The target is a Streptomycetaceae protein containing a tetracycline repressor-like C-terminal domain. Its binding site is mostly helical, with aliphatic and aromatic side chains alongside polar groups and a few loop residues.

Target sequence: MGYPFQSADRSRTLWDPALSVGQTYVALARKVGEQYGLPTGLTENERLGGSDVDLTVFQQFTQGVYDRYCSTNNFVLHGLLRGLLLTSIVILEKGGGSVARNHQWEGGLLDDLDAYVRAMWTD

The starting design is a 64-residue minibinder: SAAFILSLFRSFDFVLRNKEANRAADDDYDEEKMTPEERAIRANFSAFLSFLFSDDFDAFFRSA

Co-folded model of the target and the binder:
């Protein structure tokens, strides 16, 4: 059973992971958003299941997490944020958006992006 | 410890970036057909999920 992430106009499915994986991503995104004062743009869809993605808000969320990731040298914080951030970038890019890459040092963050794309675009 | 916490987040990252791990993490996956590796993946993901909803996560994240 899946947990589809859909654009708010329902024109595109952005990611359709296993149910527990999608629910866990949303939980982590919300906890990180609360800590950093960033709305996620994710709204649970009670009728269809999964989440609707407000791509304008989600872009700002993803950018905020990217900025925090690139602004610290805390190895443990990088480990905490990496999976959330790369997953968010893939969702955002499927929706036609992107992060502004305004940090000169990303610590190799995007080296794994293709692996996430391949895993997340299973359909 | 920091090492243990990182291992939990690496388990989640692995589930996100690996199709087989994503499938093995789901409750619907057939336990009878699970390899020892797949069982370890599900167990590690379950441990991560338990940690995510714990007071220990909230305290750790606030300190980082």
């Amino acid at each position: 059973m899946g947990y589809p992430f859909q654009s708010a106009d329902r024109s595109r499915t952005l990611w359709d992971p296993a149910l527990s994986v999608g629910q866990t991503y949303v939980a982590l995104a919300r906890k990180v958003g609360e800590q950093y004062g960033l709305p996620t743009g994710l709204t649970e869809n009670e009728r269809l299941g999964g989440s609707d993605v407000d791509l304008t808000v989600f872009q700002q969320f993803t950018q905020g997490v990217y900025d925090r990731y690139c602004s610290t040298n805390n190895f443990v914080l990088h480990g905490l944020l990496r999976g959330l951030l790369l997953t968010s970038i893939v969702i955002l890019e499927k929706g036609g958006g992107s992060v502004a890459r305004n940090h000169q040092w990303e610590g190799g963050l995007l080296d794994d992006l293709d692996a996430y794309v391949r895993a997340m675009w299973t359909d | 410890s920091a090492a243990f916490i990182l291992s939990l987040f690496r388990s989640f990252d692995f589930v996100l970036r690996n199709k087989e791990a994503n499938r093995a993490a789901d409750d619907d996956y057939d336990e009878e057909k699970m390899t020892p590796e797949e069982r370890a993946i599900r167990a590690n993901f379950s441990a991560f999920l338990s940690f995510l909803f714990s007071d220990d996560f909230d305290a750790f994240f606030r300190s980082a």

All structures and binding effects here are computed predictions, not measurements. Each round mutates the reference, meaning the best binder so far.

## Round 1

The mutations are p.Arg17Ala, p.Phe53Glu and p.Phe61Leu. Arg17 forms a salt bridge with target Asp112 and rests on Tyr116, Phe53 touches target Ala27, and Phe61 contacts target Val32, Gln35, Tyr36 and Leu80.

The predicted effect is positive, and this becomes the reference. Ala17 keeps target Tyr116, Glu53 has no steady partner, and Leu61 sits against target Lys31, Val32 and Gln35. Leucine may fit that patch more comfortably, but no mutation can be credited alone.

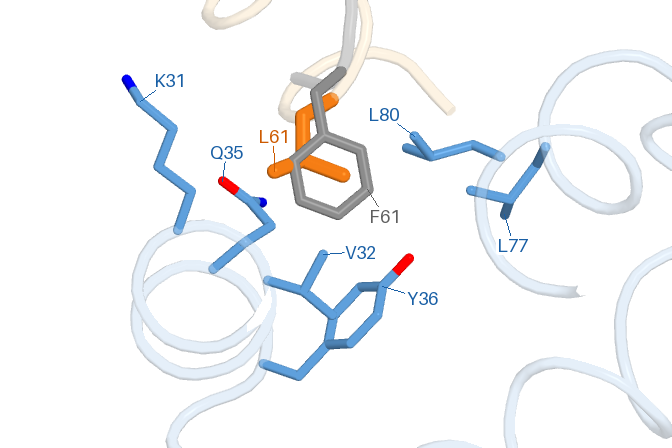
Binder p.Phe61Leu (old side chain gray, new orange) with target residues in blue, including Lys31, Val32 and Gln35. These views use one predicted model apiece and draw its polar contacts as dashes; some don't hold up in repeat predictions, and the text doesn't count them.

## Round 2

Next come p.Phe9Val, p.Phe45Thr and p.Phe57Asp. Phe9 covers target Val76, Gly79 and Leu80; Phe45 covers target Ser20, Val21 and Thr24; Phe57 meets target Lys31 and Leu80.

The variant is far inferior by the score. It has no reliably modelled placement, plausibly because losing three rings removes too much hydrophobic surface.

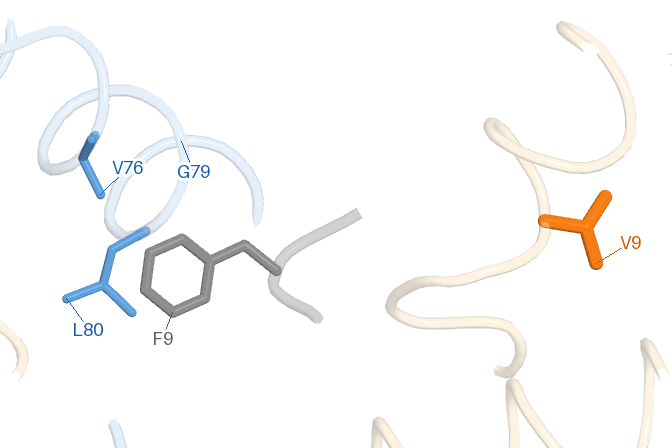
Binder p.Phe9Val, overlaid on the reference pose, near target Val76, Gly79 and Leu80.

## Round 3

This round pairs p.Leu16Ile with p.Phe45Tyr. Leu16 lies against target Trp15, Gly83 and Tyr116, and Phe45 against target Ser20, Val21 and Thr24.

The result is a poorer predicted binder. Ile16 trades target Gly83 for Thr87 and Met120, while Tyr45 hydrogen-bonds to target Ser20 and Thr24. Binder Ala25 loses its backbone bond to that serine, so the new hydroxyl may displace an existing interaction.

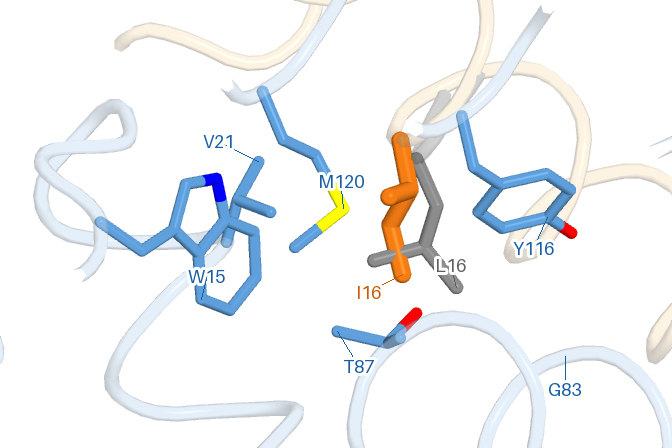
Binder p.Leu16Ile among target Trp15, Gly83, Thr87, Tyr116 and Met120.

## Round 4

Helix 4 receives p.Phe57Ser and p.Arg62Phe. Phe57 leans on target Lys31 and Leu80, whereas Arg62 only grazes target Gln35.

By the model, this variant is much less likely to bind, and its placement is uncertain. Serine probably cannot replace a ring against leucine and the lysine's hydrocarbon stem, though its effect is not isolated.

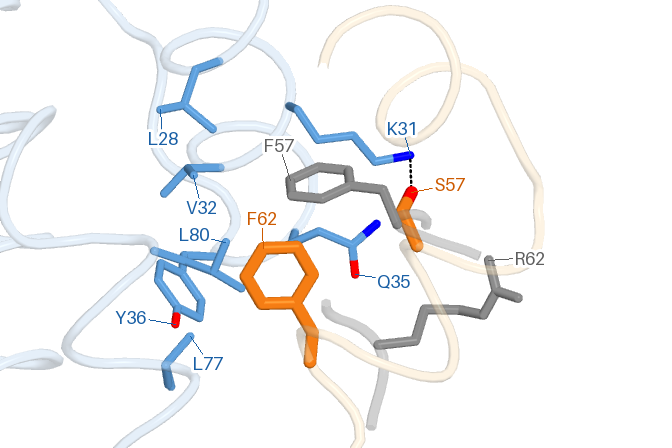
Binder p.Phe57Ser and p.Arg62Phe near target Lys31, Gln35 and Leu80.

## Round 5

Here the mutations are p.Asp13Gly and p.Ala40Glu. Asp13 hydrogen-bonds to the backbone of target Gly83, and Ala40 makes no lasting contact.

The pair is predicted to be beneficial and is carried forward. Gly13 brushes target Tyr116, and Glu40 stays off the interface. Removing a partly buried carboxylate may save more in desolvation than its hydrogen bond provides.

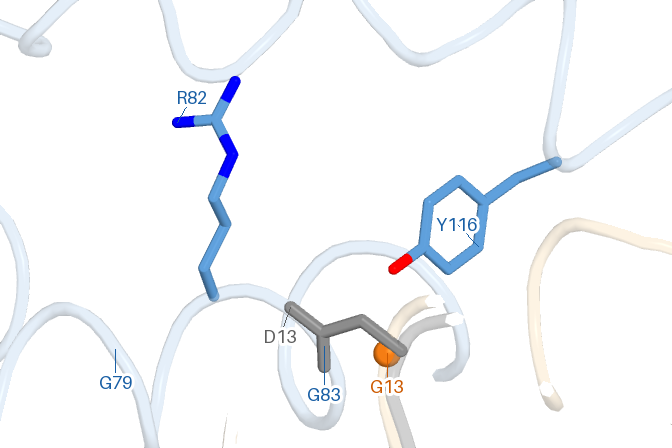
Binder p.Asp13Gly beside target Gly79, Arg82, Gly83 and Tyr116.

## Round 6

This round combines p.Phe4Arg, p.Asp30Pro and p.Leu49Val. Of the old residues, only Leu49 steadily touches the target, at Thr24.

The variant is superior by the score and becomes the reference. Val49 keeps that contact, Arg4 and Pro30 make none, and binder Phe12 gains target Tyr25. Replacing a possibly exposed ring or stiffening the loop could help, but the contacts do not settle it.

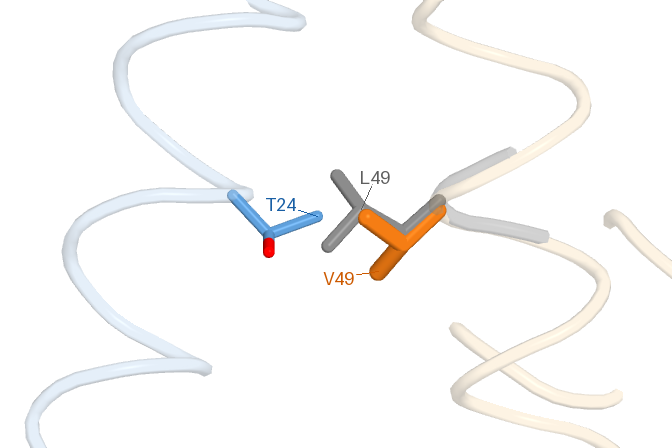
Binder p.Leu49Val next to target Thr24.

## Round 7

Helix 1 takes p.Phe9Ile and p.Phe12Arg. Phe9 rests on target Val76, Gly79 and Leu80, and Phe12 on target Thr24, Tyr25 and Leu28.

The predicted effect is strongly negative, with no dependable docking arrangement. Arginine would bring charge into a largely nonpolar patch, and isoleucine may not fill the space a ring leaves.

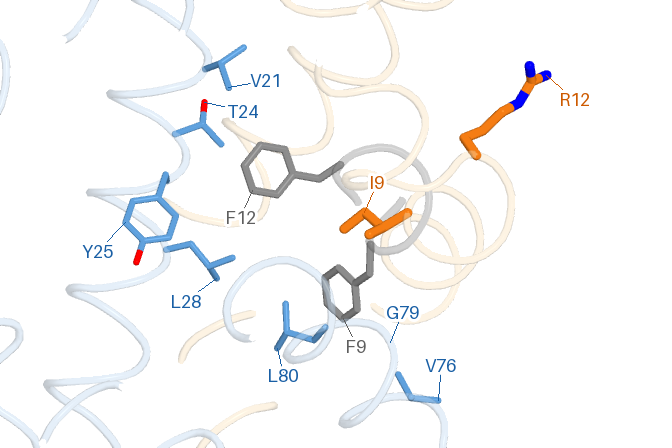
Binder p.Phe9Ile and p.Phe12Arg with target Tyr25, Leu28, Val76 and Leu80.

## Round 8

Now come p.Arg4Tyr, p.Ala17Ser and p.Arg62Lys. Arg4 has no regular partner, Ala17 touches target Tyr116, and Arg62 skims target Gln35.

The set is predicted to be about neutral, so the reference stays. Each new residue keeps its predecessor's contact pattern, suggesting tolerant positions.

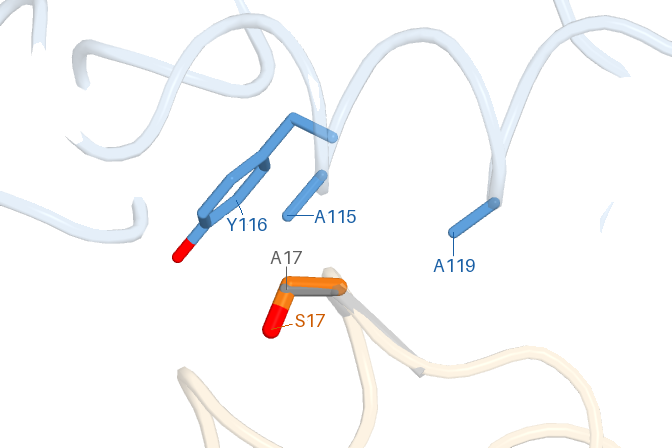
Binder p.Ala17Ser near target Ala115, Tyr116 and Ala119.

## Round 9

The mutations are p.Ile5Leu, p.Phe12Gly and p.Glu53Gln. Ile5 contacts target Val76, Phe12 covers target Thr24, Tyr25 and Leu28, and Glu53 just reaches target Lys31.

This is a far poorer predicted binder. Leu5 keeps its partner, but Gly12 and Gln53 have none, and binder Val15 and Leu16 lose contacts. Glycine probably leaves a cavity and loosens helix 1.

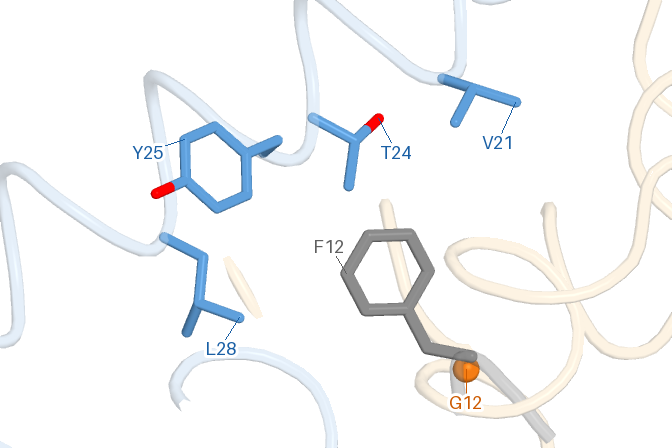
Binder p.Phe12Gly facing target Val21, Thr24, Tyr25 and Leu28.

## Round 10

This time p.Arg4Tyr accompanies p.Ala17Gly and p.Asp27Pro. Arg4 is off the interface, Ala17 meets target Tyr116, and Asp27 grazes target Ser20.

The variant is roughly level by the score and is not adopted. Tyr4 stays uninvolved, Pro27 still grazes the serine, and Gly17 lightly touches target Ala115, Tyr116 and Ala119. A few contacts elsewhere disappear, apparently at little net cost.

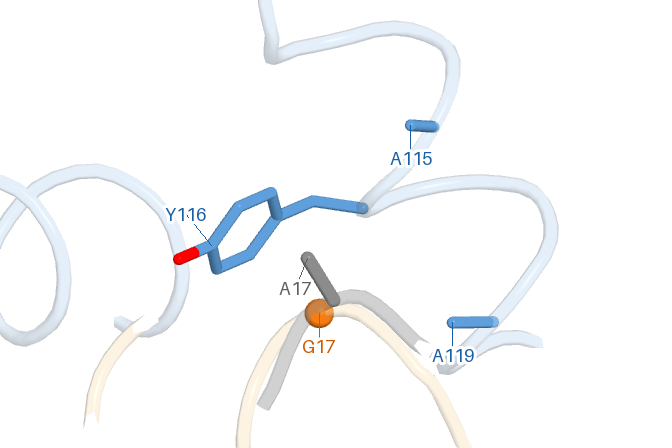
Binder p.Ala17Gly near target Ala115, Tyr116 and Ala119.

## Round 11

Here p.Phe60Ala joins p.Arg62Lys. Phe60 lies on target Val76 and Leu77, while Arg62 brushes target Gln35.

The pair is predicted to be deleterious. Lys62 behaves like arginine, but Ala60 loses contact, and binder Ile5 and Phe9 also leave target Val76. Since Lys62 appears tolerated in round 8, the missing ring is the likelier cause.

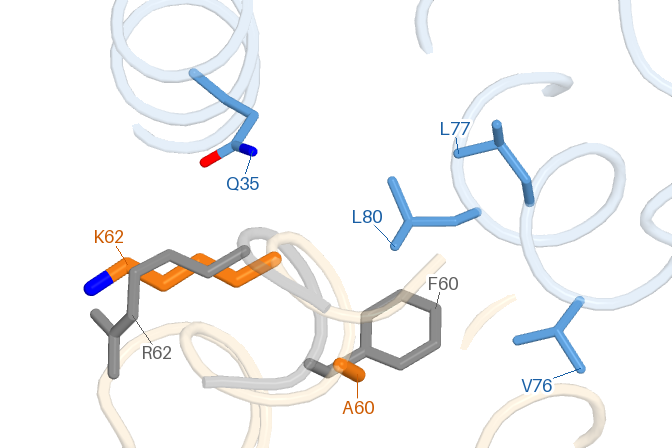
Binder p.Phe60Ala and p.Arg62Lys with target Gln35, Val76, Leu77 and Leu80.

## Round 12

The next pair is p.Leu52Ala and p.Ala64Leu. Leu52 contacts target Ala27 and Leu28, and its backbone hydrogen-bonds to target Lys31. Ala64 touches target Leu77.

By the model, binding is less likely. Ala52 retains only the backbone bond, Leu64 adds target Val76, and binder Phe9 shifts from target Val76 and Gly79 toward Leu28. Extra terminal packing seemingly cannot offset the loss in helix 3, and may itself disturb neighbors.

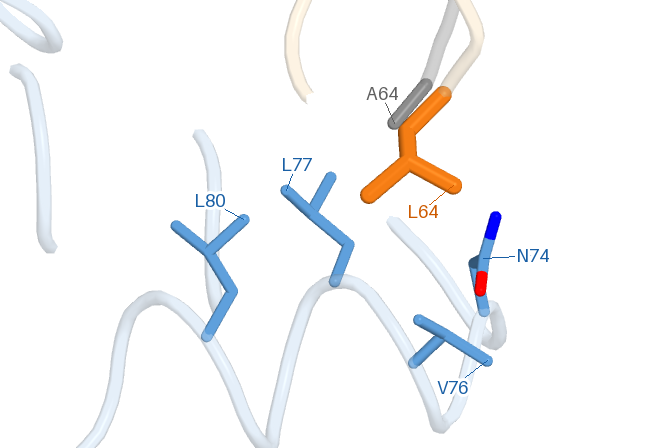
Binder p.Ala64Leu beside target Asn74, Val76, Leu77 and Leu80.

## Round 13

Adjacent residues change with p.Leu61Asp and p.Arg62Phe. Leu61 sits against target Lys31, Val32 and Gln35, the last of which Arg62 skims.

The variant is markedly inferior by the score. Asp61 has no steady contact, while Phe62 engages target Gln35, Tyr36 and Leu77. The interface appears to rearrange, perhaps because aspartate prefers water to the patch leucine covers.

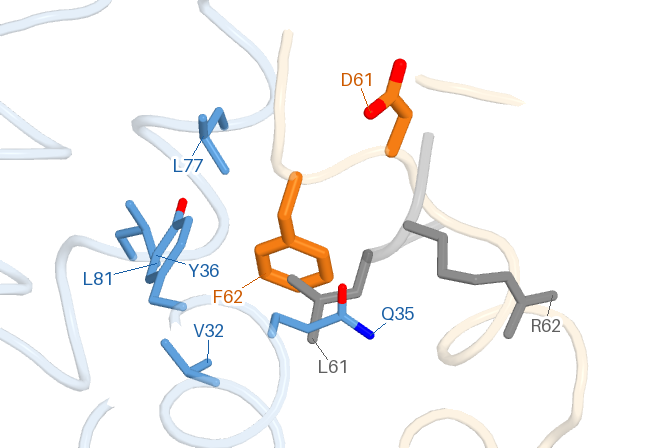
Binder p.Leu61Asp and p.Arg62Phe, with the reference overlaid on the new pose, near target Val32, Gln35, Tyr36 and Leu77.

## Round 14

This round brings p.Val15Ala, p.Asp27Lys and p.Leu52Trp. Val15 touches target Val21, Asp27 grazes target Ser20, and Leu52 rests on target Ala27 and Leu28.

The predicted effect is large and negative. Ala15 switches to target Tyr116, Lys27 has no partner, and Trp52 contacts target Thr24, Ala27 and Lys31 but misses Leu28. Tryptophan may be too bulky to seat as leucine does, although the other mutations could contribute.

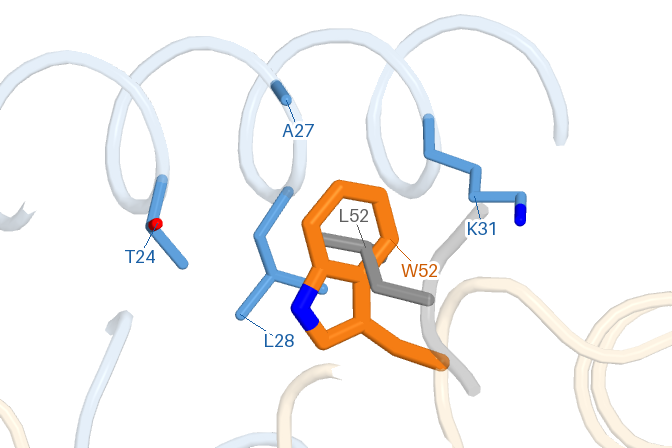
Binder p.Leu52Trp with target Thr24, Ala27, Leu28 and Lys31.

## Round 15

The mutations are p.Asp26Glu, p.Leu52Pro and p.Leu61Ile. Asp26 meets target Ala18, Leu52 covers target Ala27 and Leu28, and Leu61 contacts target Lys31, Val32 and Gln35.

Together they are predicted to be severely deleterious, and no trustworthy complex emerges. Proline, which lacks a backbone NH, plausibly disrupts helix 3. The two conservative changes cannot be judged separately.

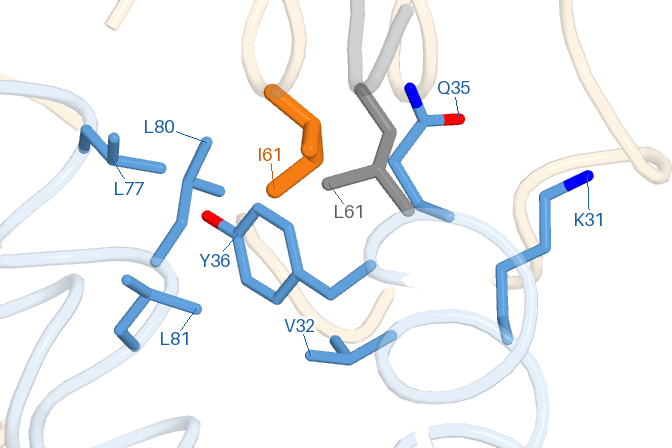
Binder p.Leu61Ile near target Lys31, Val32, Gln35 and Tyr36.

## Round 16

Here p.Phe48Thr and p.Glu53Ser accompany p.Phe60Ile. Phe48 leans on target Thr24, Glu53 brushes target Lys31, and Phe60 covers target Val76 and Leu77.

The outcome is a much poorer predicted binder. Thr48 and Ser53 make no lasting contact, Ile60 trades target Leu77 for Leu80, and helix 1 loses some packing. Shrinking two aromatic residues is the probable cause.

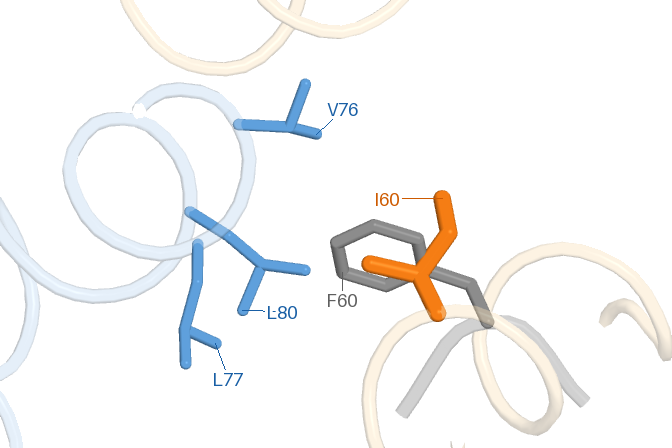
Binder p.Phe60Ile beside target Val76, Leu77 and Leu80.

## What the predictions favor

The best design is the round 6 reference, a far better predicted binder than the start, with a confidently modelled interface. It carries the mutations from rounds 1, 5 and 6.

Final sequence: SAARILSLFRSFGFVLANKEANRAADDDYPEEKMTPEEREIRANFSAFVSFLESDDFDAFLRSA

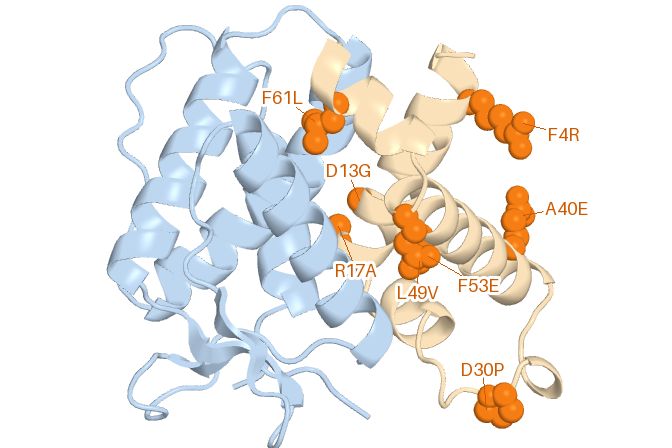
The final complex, with the target pale blue, the binder pale orange and side chains that differ from the start as orange spheres.

The predictions favor a broad hydrophobic face. Binder Phe9 and Phe60 cover the region around target Val76, Phe12, Phe45 and Phe48 surround target Thr24, and Phe57 spans target Lys31 and Leu80. Leucine suits binder position 16 near target Trp15 and Tyr116, position 52 over target Ala27 and Leu28, and position 61 beside target Val32. These preferences are all inferred from combined mutations.

Small residues suffice at binder positions 13 and 17, as does valine at 49, and position 4 tolerates variety. The modelled results argue against shrinking the interface rings that remain, putting charge at 12, 57 or 61, replacing Leu52 with something tiny, bulky or helix-breaking, and adding hydrogen bonds at the expense of existing packing.